User: The target is a HicB-like antitoxin of toxin-antitoxin system domain-containing protein from the Terrabacteria group.

Target sequence: MQKITSNLPLSYYMELKYQIILIPDPSGGYVATIEELPGCLSQGDSIEEALDNIAEAKELWLECTYENKQEIELPRTSGNFERYIIRYI

Starting nanobody, numbered sequentially: EVQLQASGGGFVQPGGSLRLSCAASGAISNLVVAGWFRQAPGKEREFVSAIRLTISGRHYYADSVKGRFTISRDNSKNTVYLQMNSLRAEDTATYYCAWNDNPGSLYQYAYWGQGTQVTVSS

Folding the sequences together gives this model.
Amino acid sequence: MQKITSNLPLSYYMELKYQIILIPDPSGGYVATIEELPGCLSQGDSIEEALDNIAEAKELWLECTYENKQEIELPRTSGNFERYIIRYI
Amino acid sequence: EVQLQASGGGFVQPGGSLRLSCAASGAISNLVVAGWFRQAPGKEREFVSAIRLTISGRHYYADSVKGRFTISRDNSKNTVYLQMNSLRAEDTATYYCAWNDNPGSLYQYAYWGQGTQVTVSS
């Protein structure tokens, strides 16, 4: 039994609200990542740009993973909208 | 290894049209996005258009080319196209195709073609 594969449509996953982690770059921009989605990351010169870019990266990540029938981890945080935090290293 | 062959450039008058092609070969099974960039002499390379190689086929355009350029893909071939209509002198540049195999990123293109020259002049 494949408990980790889902019969849900791609649109279900596209609507999930994942927490976005922004990491300030010493050069003045941000790297954005989503911890539940390994390898899903982006960057931008501003918070707004990084958030826009990670949204596009998330869509591509989900499309590729869904088409390859691979597991998609659900958000670890609750909420009906996307949130972000800034994490300093 | 991935090899990209861009073609279709040329000389055209303002208001004219050209169609660029970019064929990918080699180890291409993991490619997920393809795009077009351009660089005029003395200027930085700039984004023109991109298309996802997934079933959705979502496509993107720089504001400067929206409504005039159309990106497309032949699903049976590993080729992307850029239909350029209503060309202007400022579209003059070397056009480069680029492909990426990173499913979690739209921002790093791993493979680049040699480029094809587009010249728009009276």

Structures and outcomes alike come from a prediction model, with nothing measured in a lab.

The first trial makes the binder replacements Gly104→Val + Ser105→Arg. What happens?

Model: Computed binding goes down. Neither the start nor this CDR3 variant has a reliable placement on the target, so contacts cannot explain the difference. The start remains the incumbent.

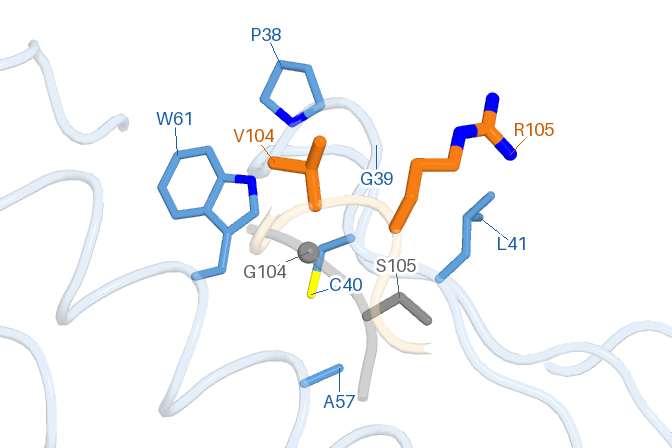
Gly104→Val + Ser105→Arg near target Leu41 and Trp61, with old side chains gray, new ones orange and target residues blue. These views use one predicted model apiece and draw its polar contacts as dashes; only those that persist from model to model count as bonds in the text.

User: What about Pro103→Tyr + Gly104→Asp + Tyr107→Asn, all in CDR3?

Model: The modelled interface improves greatly, making this the incumbent. A defined pose appears. Tyr103 lies against target Leu60, Trp61 and Cys64, a hydrophobic helix surface that suits an aromatic ring. Asp104 hydrogen-bonds to Ser42 on a target strand, while Asn107 only grazes Ser42 and Gln43. No single replacement can claim the gain.

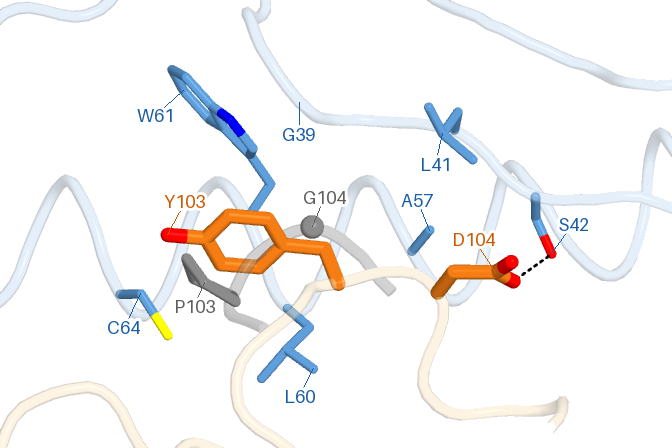
Pro103→Tyr + Gly104→Asp beside target Ser42, Leu60, Trp61 and Cys64.

User: How does Thr54→His + Asn107→His fare?

Model: Computed binding drops sharply, and the pose becomes uncertain. In the incumbent's CDR2, Thr54 hydrogen-bonds to target Glu63 and nestles against Cys64 and Glu67. A histidine ring may be unable to copy that small hydroxyl's geometry, although the change at the lightly engaged position 107 could also contribute.

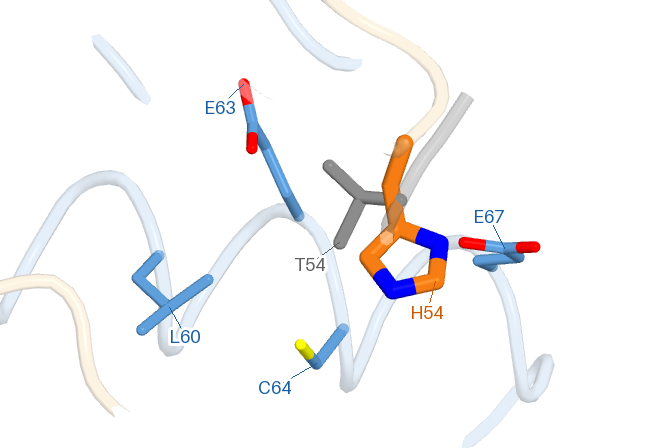
Thr54→His beside target Glu63, Cys64 and Glu67.

User: And Arg52→His + Ser56→Arg + Asp104→Gln?

Model: The modelled interface deteriorates severely, leaving no dependable pose. The incumbent's Arg52, in CDR2, forms salt bridges with target Glu56, Glu59 and Glu63, and histidine is shorter and mostly uncharged. Also replaced are Ser56 and Asp104, which hydrogen-bond to target Glu63 and Ser42 respectively. Any of these losses could matter.

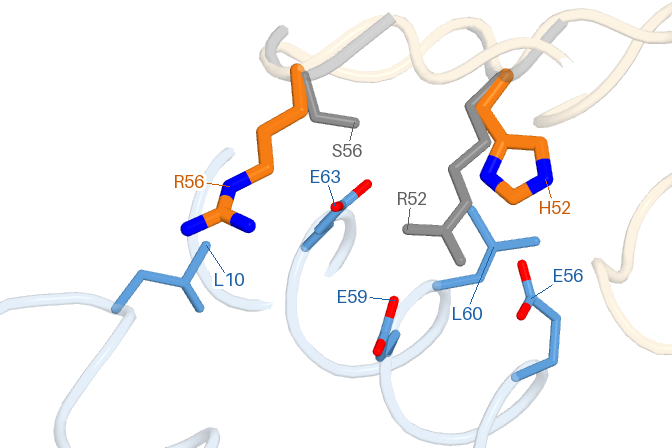
Arg52→His + Ser56→Arg overlaid on the earlier pose, near target Glu56, Glu59 and Glu63.

User: What does Ser56→Thr + Asp104→Gly + Asn107→Ser do?

Model: It sends computed binding far down, and the binder has no settled position. Threonine keeps the hydroxyl that Ser56 offers target Glu63, but glycine has no side chain to reproduce Asp104's bond to target Ser42. That is a plausible cause, though the other replacements cannot be cleared.

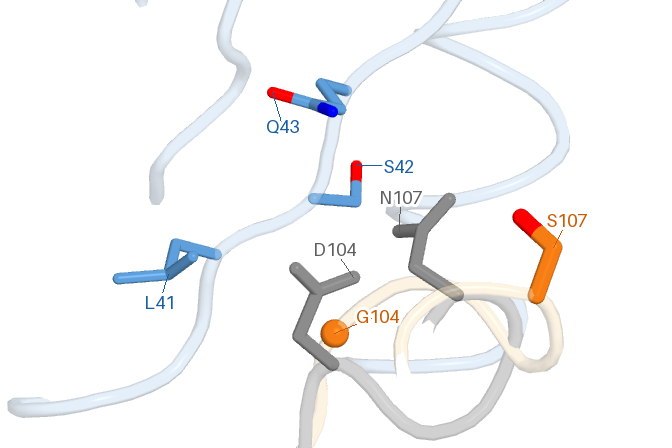
Asp104→Gly + Asn107→Ser beside target Leu41, Ser42 and Gln43.

User: What comes of Ile55→Leu + Tyr103→Pro + Asp104→Gly?

Model: The modelled interface deteriorates, so the incumbent stays. Leu55 in CDR2 keeps isoleucine's contacts with target Glu67. Pro103 makes a backbone hydrogen bond with target Trp61 and touches Cys64, but lacks tyrosine's packing on Leu60, and Gly104 gives up the bond to Ser42. Those CDR3 losses probably outweigh the new bond.

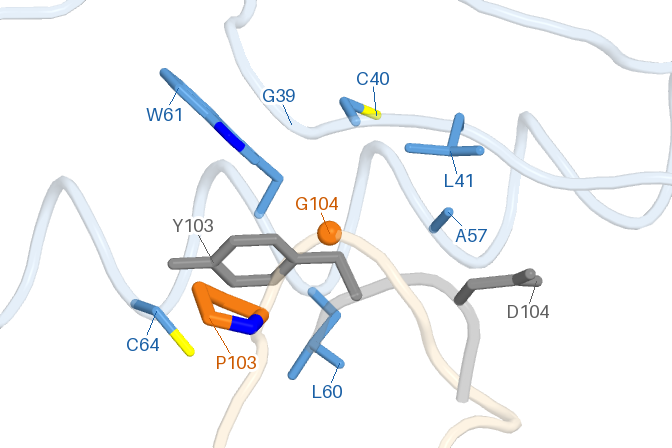
Tyr103→Pro + Asp104→Gly near target Leu41, Leu60, Trp61 and Cys64.

User: What about Ile55→Leu + Arg58→Lys in CDR2?

Model: Computed binding goes up, and both replacements enter the incumbent. Lys58 preserves arginine's salt bridges to target Glu56 and Glu59, while Leu55 retains the packing and backbone hydrogen bond with Glu67. Elsewhere, binder Asn107 gains a hydrogen bond to target Ser42. That may help, since the local contacts do not explain the gain.

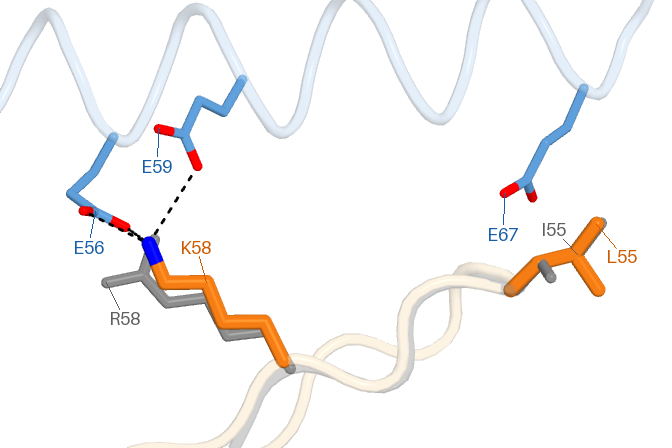
Arg58→Lys + Ile55→Leu beside target Glu56, Glu59 and Glu67.

User: How does Leu55→Val + Asp104→Gly compare?

Model: Computed binding falls a long way. Val55 still holds target Glu67, but Gly104 merely brushes the strand where aspartate bonded to Ser42. Binder Asn107 also loses its bond to Ser42, and binder Leu106 comes off target Glu56. This suggests that Asp104 helps position the surrounding loop.

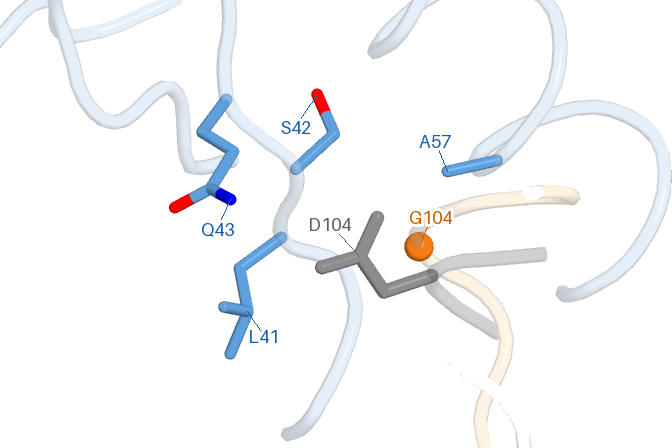
Asp104→Gly near target Leu41, Ser42, Gln43 and Ala57.

User: And Leu55→His + Leu106→Thr?

Model: The modelled interface deteriorates badly, with no trustworthy pose. The incumbent's Leu55 rests on target Glu67, and its Leu106, in CDR3, on Asn53 and Glu56. Even polar target side chains offer carbon surface to a leucine, and the more polar replacements may cover it less well.

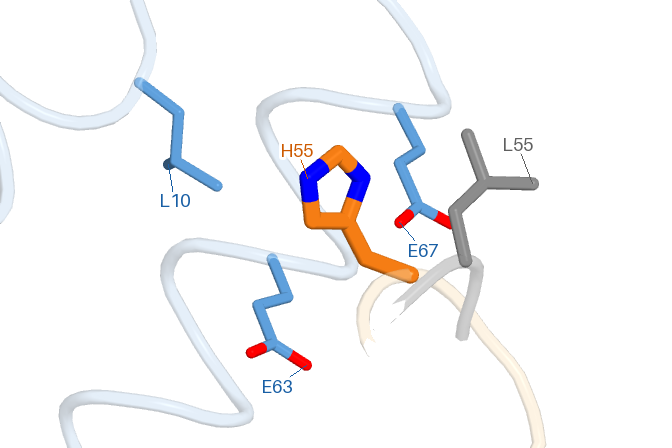
Leu55→His overlaid on the earlier pose, near target Glu63 and Glu67.

User: What happens with Ile28→Thr + Asn100→Thr + Ser105→Phe?

Model: The modelled interface improves, and all three are carried forward. Ser105 in CDR3 scarcely reaches target Leu60, whereas Phe105 packs against both Leu60 and Glu56, extending the hydrophobic contact. Binder positions 28 in CDR1 and 100 in CDR3 make no lasting contact before or after. Phenylalanine is thus the likeliest contributor, though it is not tested alone.

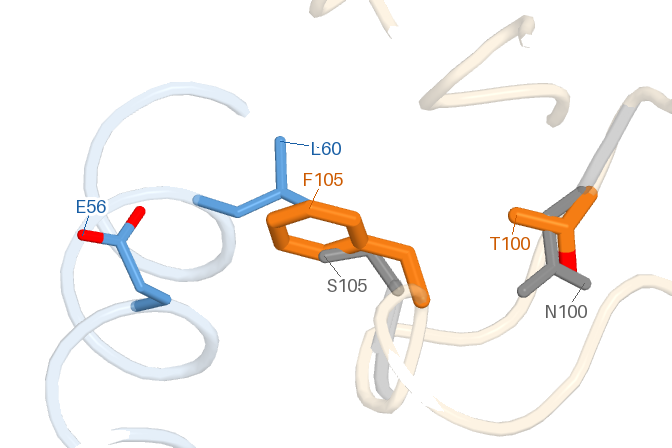
Ser105→Phe + Asn100→Thr, with target Glu56 and Leu60.

User: What is the effect of Thr54→Tyr + Asp104→Thr?

Model: A large fall in computed binding, with the pose no longer defined. The incumbent uses Thr54 and Asp104 to hydrogen-bond to target Glu63 and Ser42. Both newcomers carry hydroxyls, but tyrosine's sits much farther out and threonine lacks aspartate's charge, so neither is likely to be an equivalent partner.

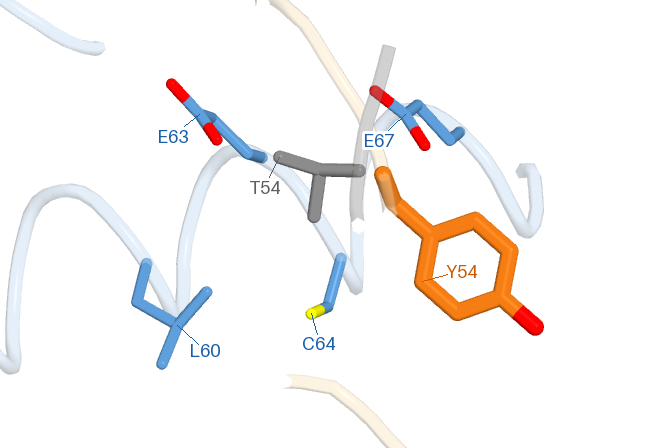
Thr54→Tyr overlaid on the earlier pose, near target Glu63, Cys64 and Glu67.

User: How about Val33→Pro + Tyr103→Gln + Leu106→Lys?

Model: Here the modelled interface deteriorates greatly, and no reliable placement remains. In the incumbent, Val33 in CDR1 touches target Leu60, Tyr103 covers Leu60, Trp61 and Cys64, and Leu106 meets Asn53 and Glu56. Glutamine and lysine probably suit this packing poorly, and proline may distort the backbone.

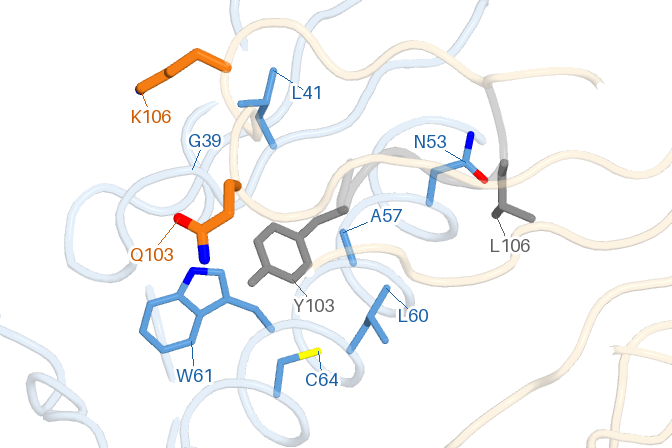
Tyr103→Gln + Leu106→Lys overlaid on the earlier pose, near target Asn53, Leu60 and Trp61.

User: And Thr54→Tyr + Leu55→Lys + Lys58→Arg?

Model: Computed binding goes down steeply. Tyr54 does fit against target Glu63, Cys64 and Glu67, but without threonine's hydrogen bond. Lys55 loses leucine's packing and backbone bond with Glu67, despite its complementary charge. Arg58 keeps the salt bridges to target Glu56 and Glu59, so the trouble more likely lies at binder positions 54 and 55.

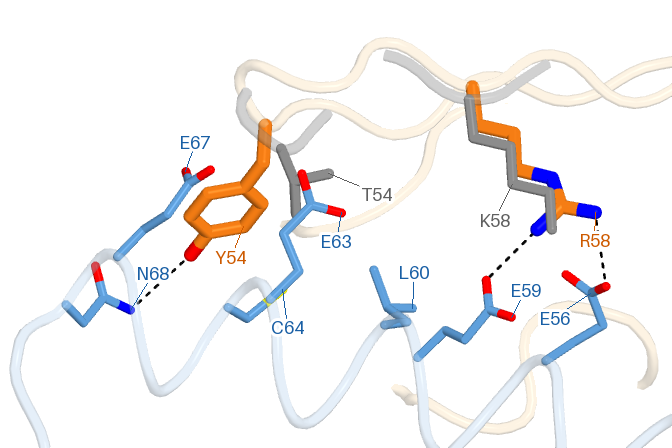
Thr54→Tyr + Lys58→Arg beside target Glu56, Glu59, Glu63 and Glu67.

User: What does Leu106→Ile + Ala110→Pro in CDR3 give?

Model: Computed binding goes up, giving a new incumbent. Ile106 keeps leucine's contact with target Asn53 but not with Glu56, and position 110 has no steady target contact either way. Contacts do not account for this gain. Proline might stiffen the loop, but that is conjecture.

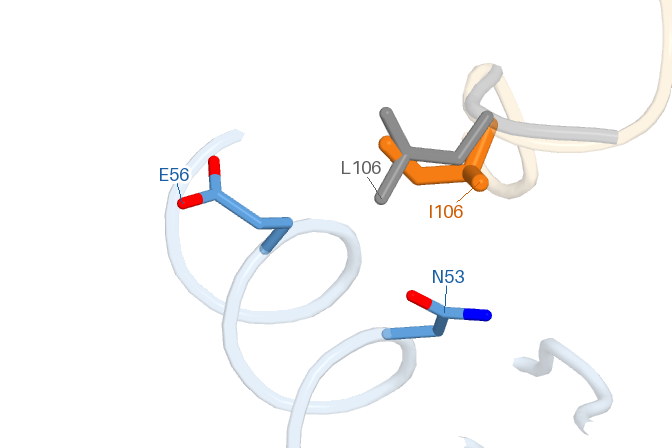
Leu106→Ile beside target Asn53 and Glu56.

User: How does Thr54→Lys + Asp104→Leu turn out?

Model: The modelled interface deteriorates markedly, and the pose is in doubt. Leucine cannot make Asp104's side-chain hydrogen bond to target Ser42. Lysine might seem suited to target Glu63 and Glu67, but may be too long to bond as Thr54 does. Their separate effects are unknown.

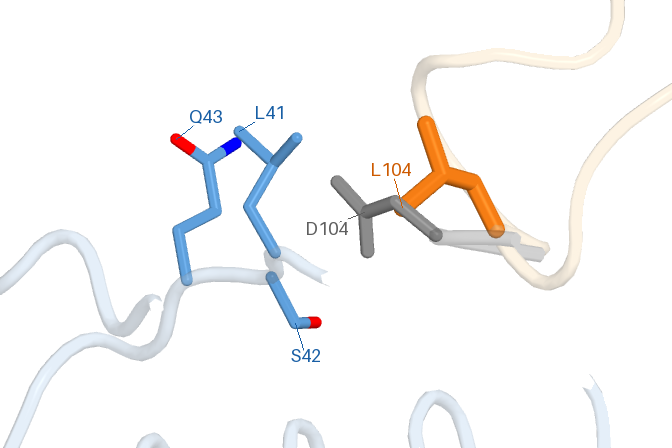
Asp104→Leu overlaid on the earlier pose, near target Leu41, Ser42 and Gln43.

User: What about Asp104→Trp + Ile106→Tyr?

Model: Computed binding goes down. Trp104 finds room against target Ser42 and Asn53 but loses the hydrogen bond, and Tyr106 lacks isoleucine's steady contact. Binder Val33 and Phe105 both leave target Leu60, while Tyr103 gains contact with target Gly39. The larger rings appear to rearrange the interface at the expense of existing packing.

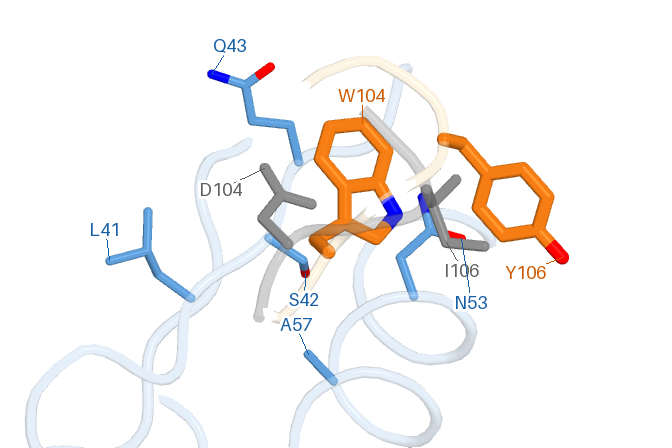
Asp104→Trp + Ile106→Tyr near target Leu41, Ser42 and Asn53.

User: And Thr54→His + Lys58→Arg + Asp104→Glu?

Model: Computed binding plunges, and no convincing pose is found. Arg58 bridges to target Glu56 and Glu59 in earlier designs, so suspicion falls on the others. Histidine again displaces the hydroxyl that bonds to target Glu63, and glutamate keeps aspartate's charge but may overreach target Ser42.

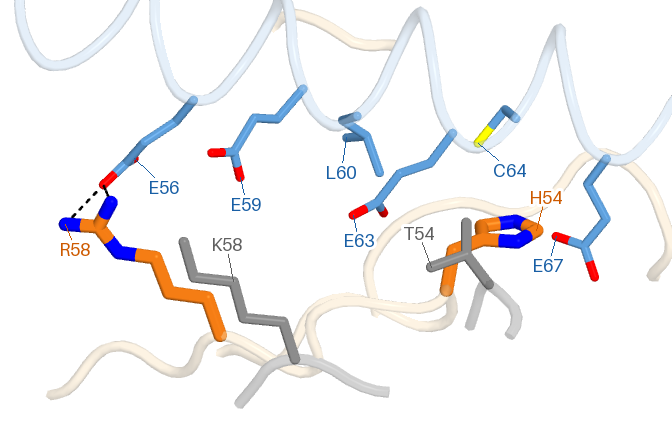
Thr54→His + Lys58→Arg near target Glu56, Glu59 and Glu63.

User: What happens with Leu55→Glu + Tyr103→Pro + Asp104→Gly?

Model: The modelled interface deteriorates. Glu55 keeps the backbone bond to target Glu67 but brings like charges together. Pro103 touches target Leu60 and Trp61 without reaching Cys64, Gly104 cannot keep the Ser42 bond, and binder Phe105 loses its packing. Gly104 again costs less beside Pro103 than it does in the trials with Tyr103, hinting that loop context matters.

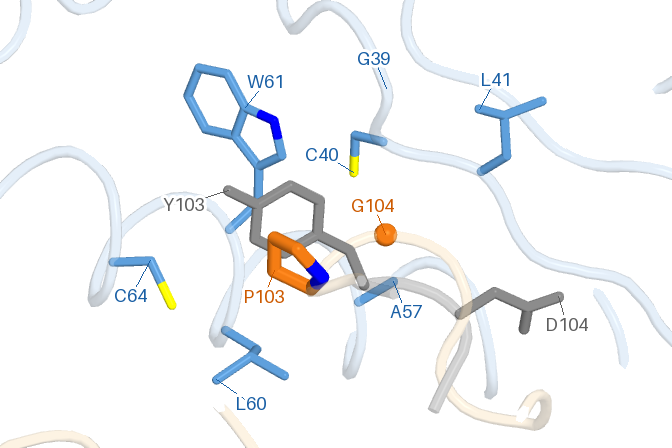
Tyr103→Pro + Asp104→Gly near target Leu41, Leu60, Trp61 and Cys64.

User: Which design is best overall, and what does this target want?

Model: The best is the incumbent completed by Leu106→Ile + Ala110→Pro, with computed binding far above the start and a confidently modelled interface.

Its sequence: EVQLQASGGGFVQPGGSLRLSCAASGATSNLVVAGWFRQAPGKEREFVSAIRLTLSGKHYYADSVKGRFTISRDNSKNTVYLQMNSLRAEDTATYYCAWTDNYDFINQYPYWGQGTQVTVSS

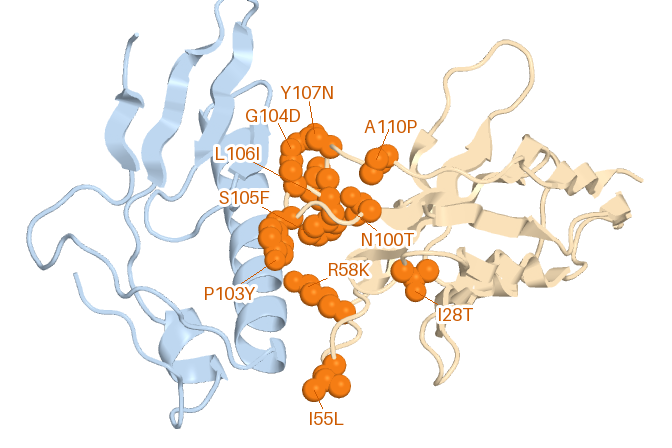
The whole final complex, with the target pale blue, the binder pale orange and side chains that differ from the start as orange spheres.

The predictions favor hydrophobic cover for the target's helix around Leu60, Trp61 and Cys64, supplied by aromatic Tyr103 and Phe105 together with Val32 and Val33. They favor positive binder residues facing the helix's glutamates: Arg52 for Glu56, Glu59 and Glu63, and Lys58 for Glu56 and Glu59. Framework Tyr60 adds a hydrogen bond to target Glu56.

Short polar side chains are preferred at the other anchors, with binder Thr54 and Ser56 bonding to target Glu63, and Asp104 and Asn107 to the strand around target Ser42. Aliphatic Leu55 and Ile106 suit target Glu67 and Asn53.

The predictions argue against replacing binder Thr54, Tyr103 or Asp104, and against a charge at position 55. Every such variant has lower computed binding, although each also carries other replacements.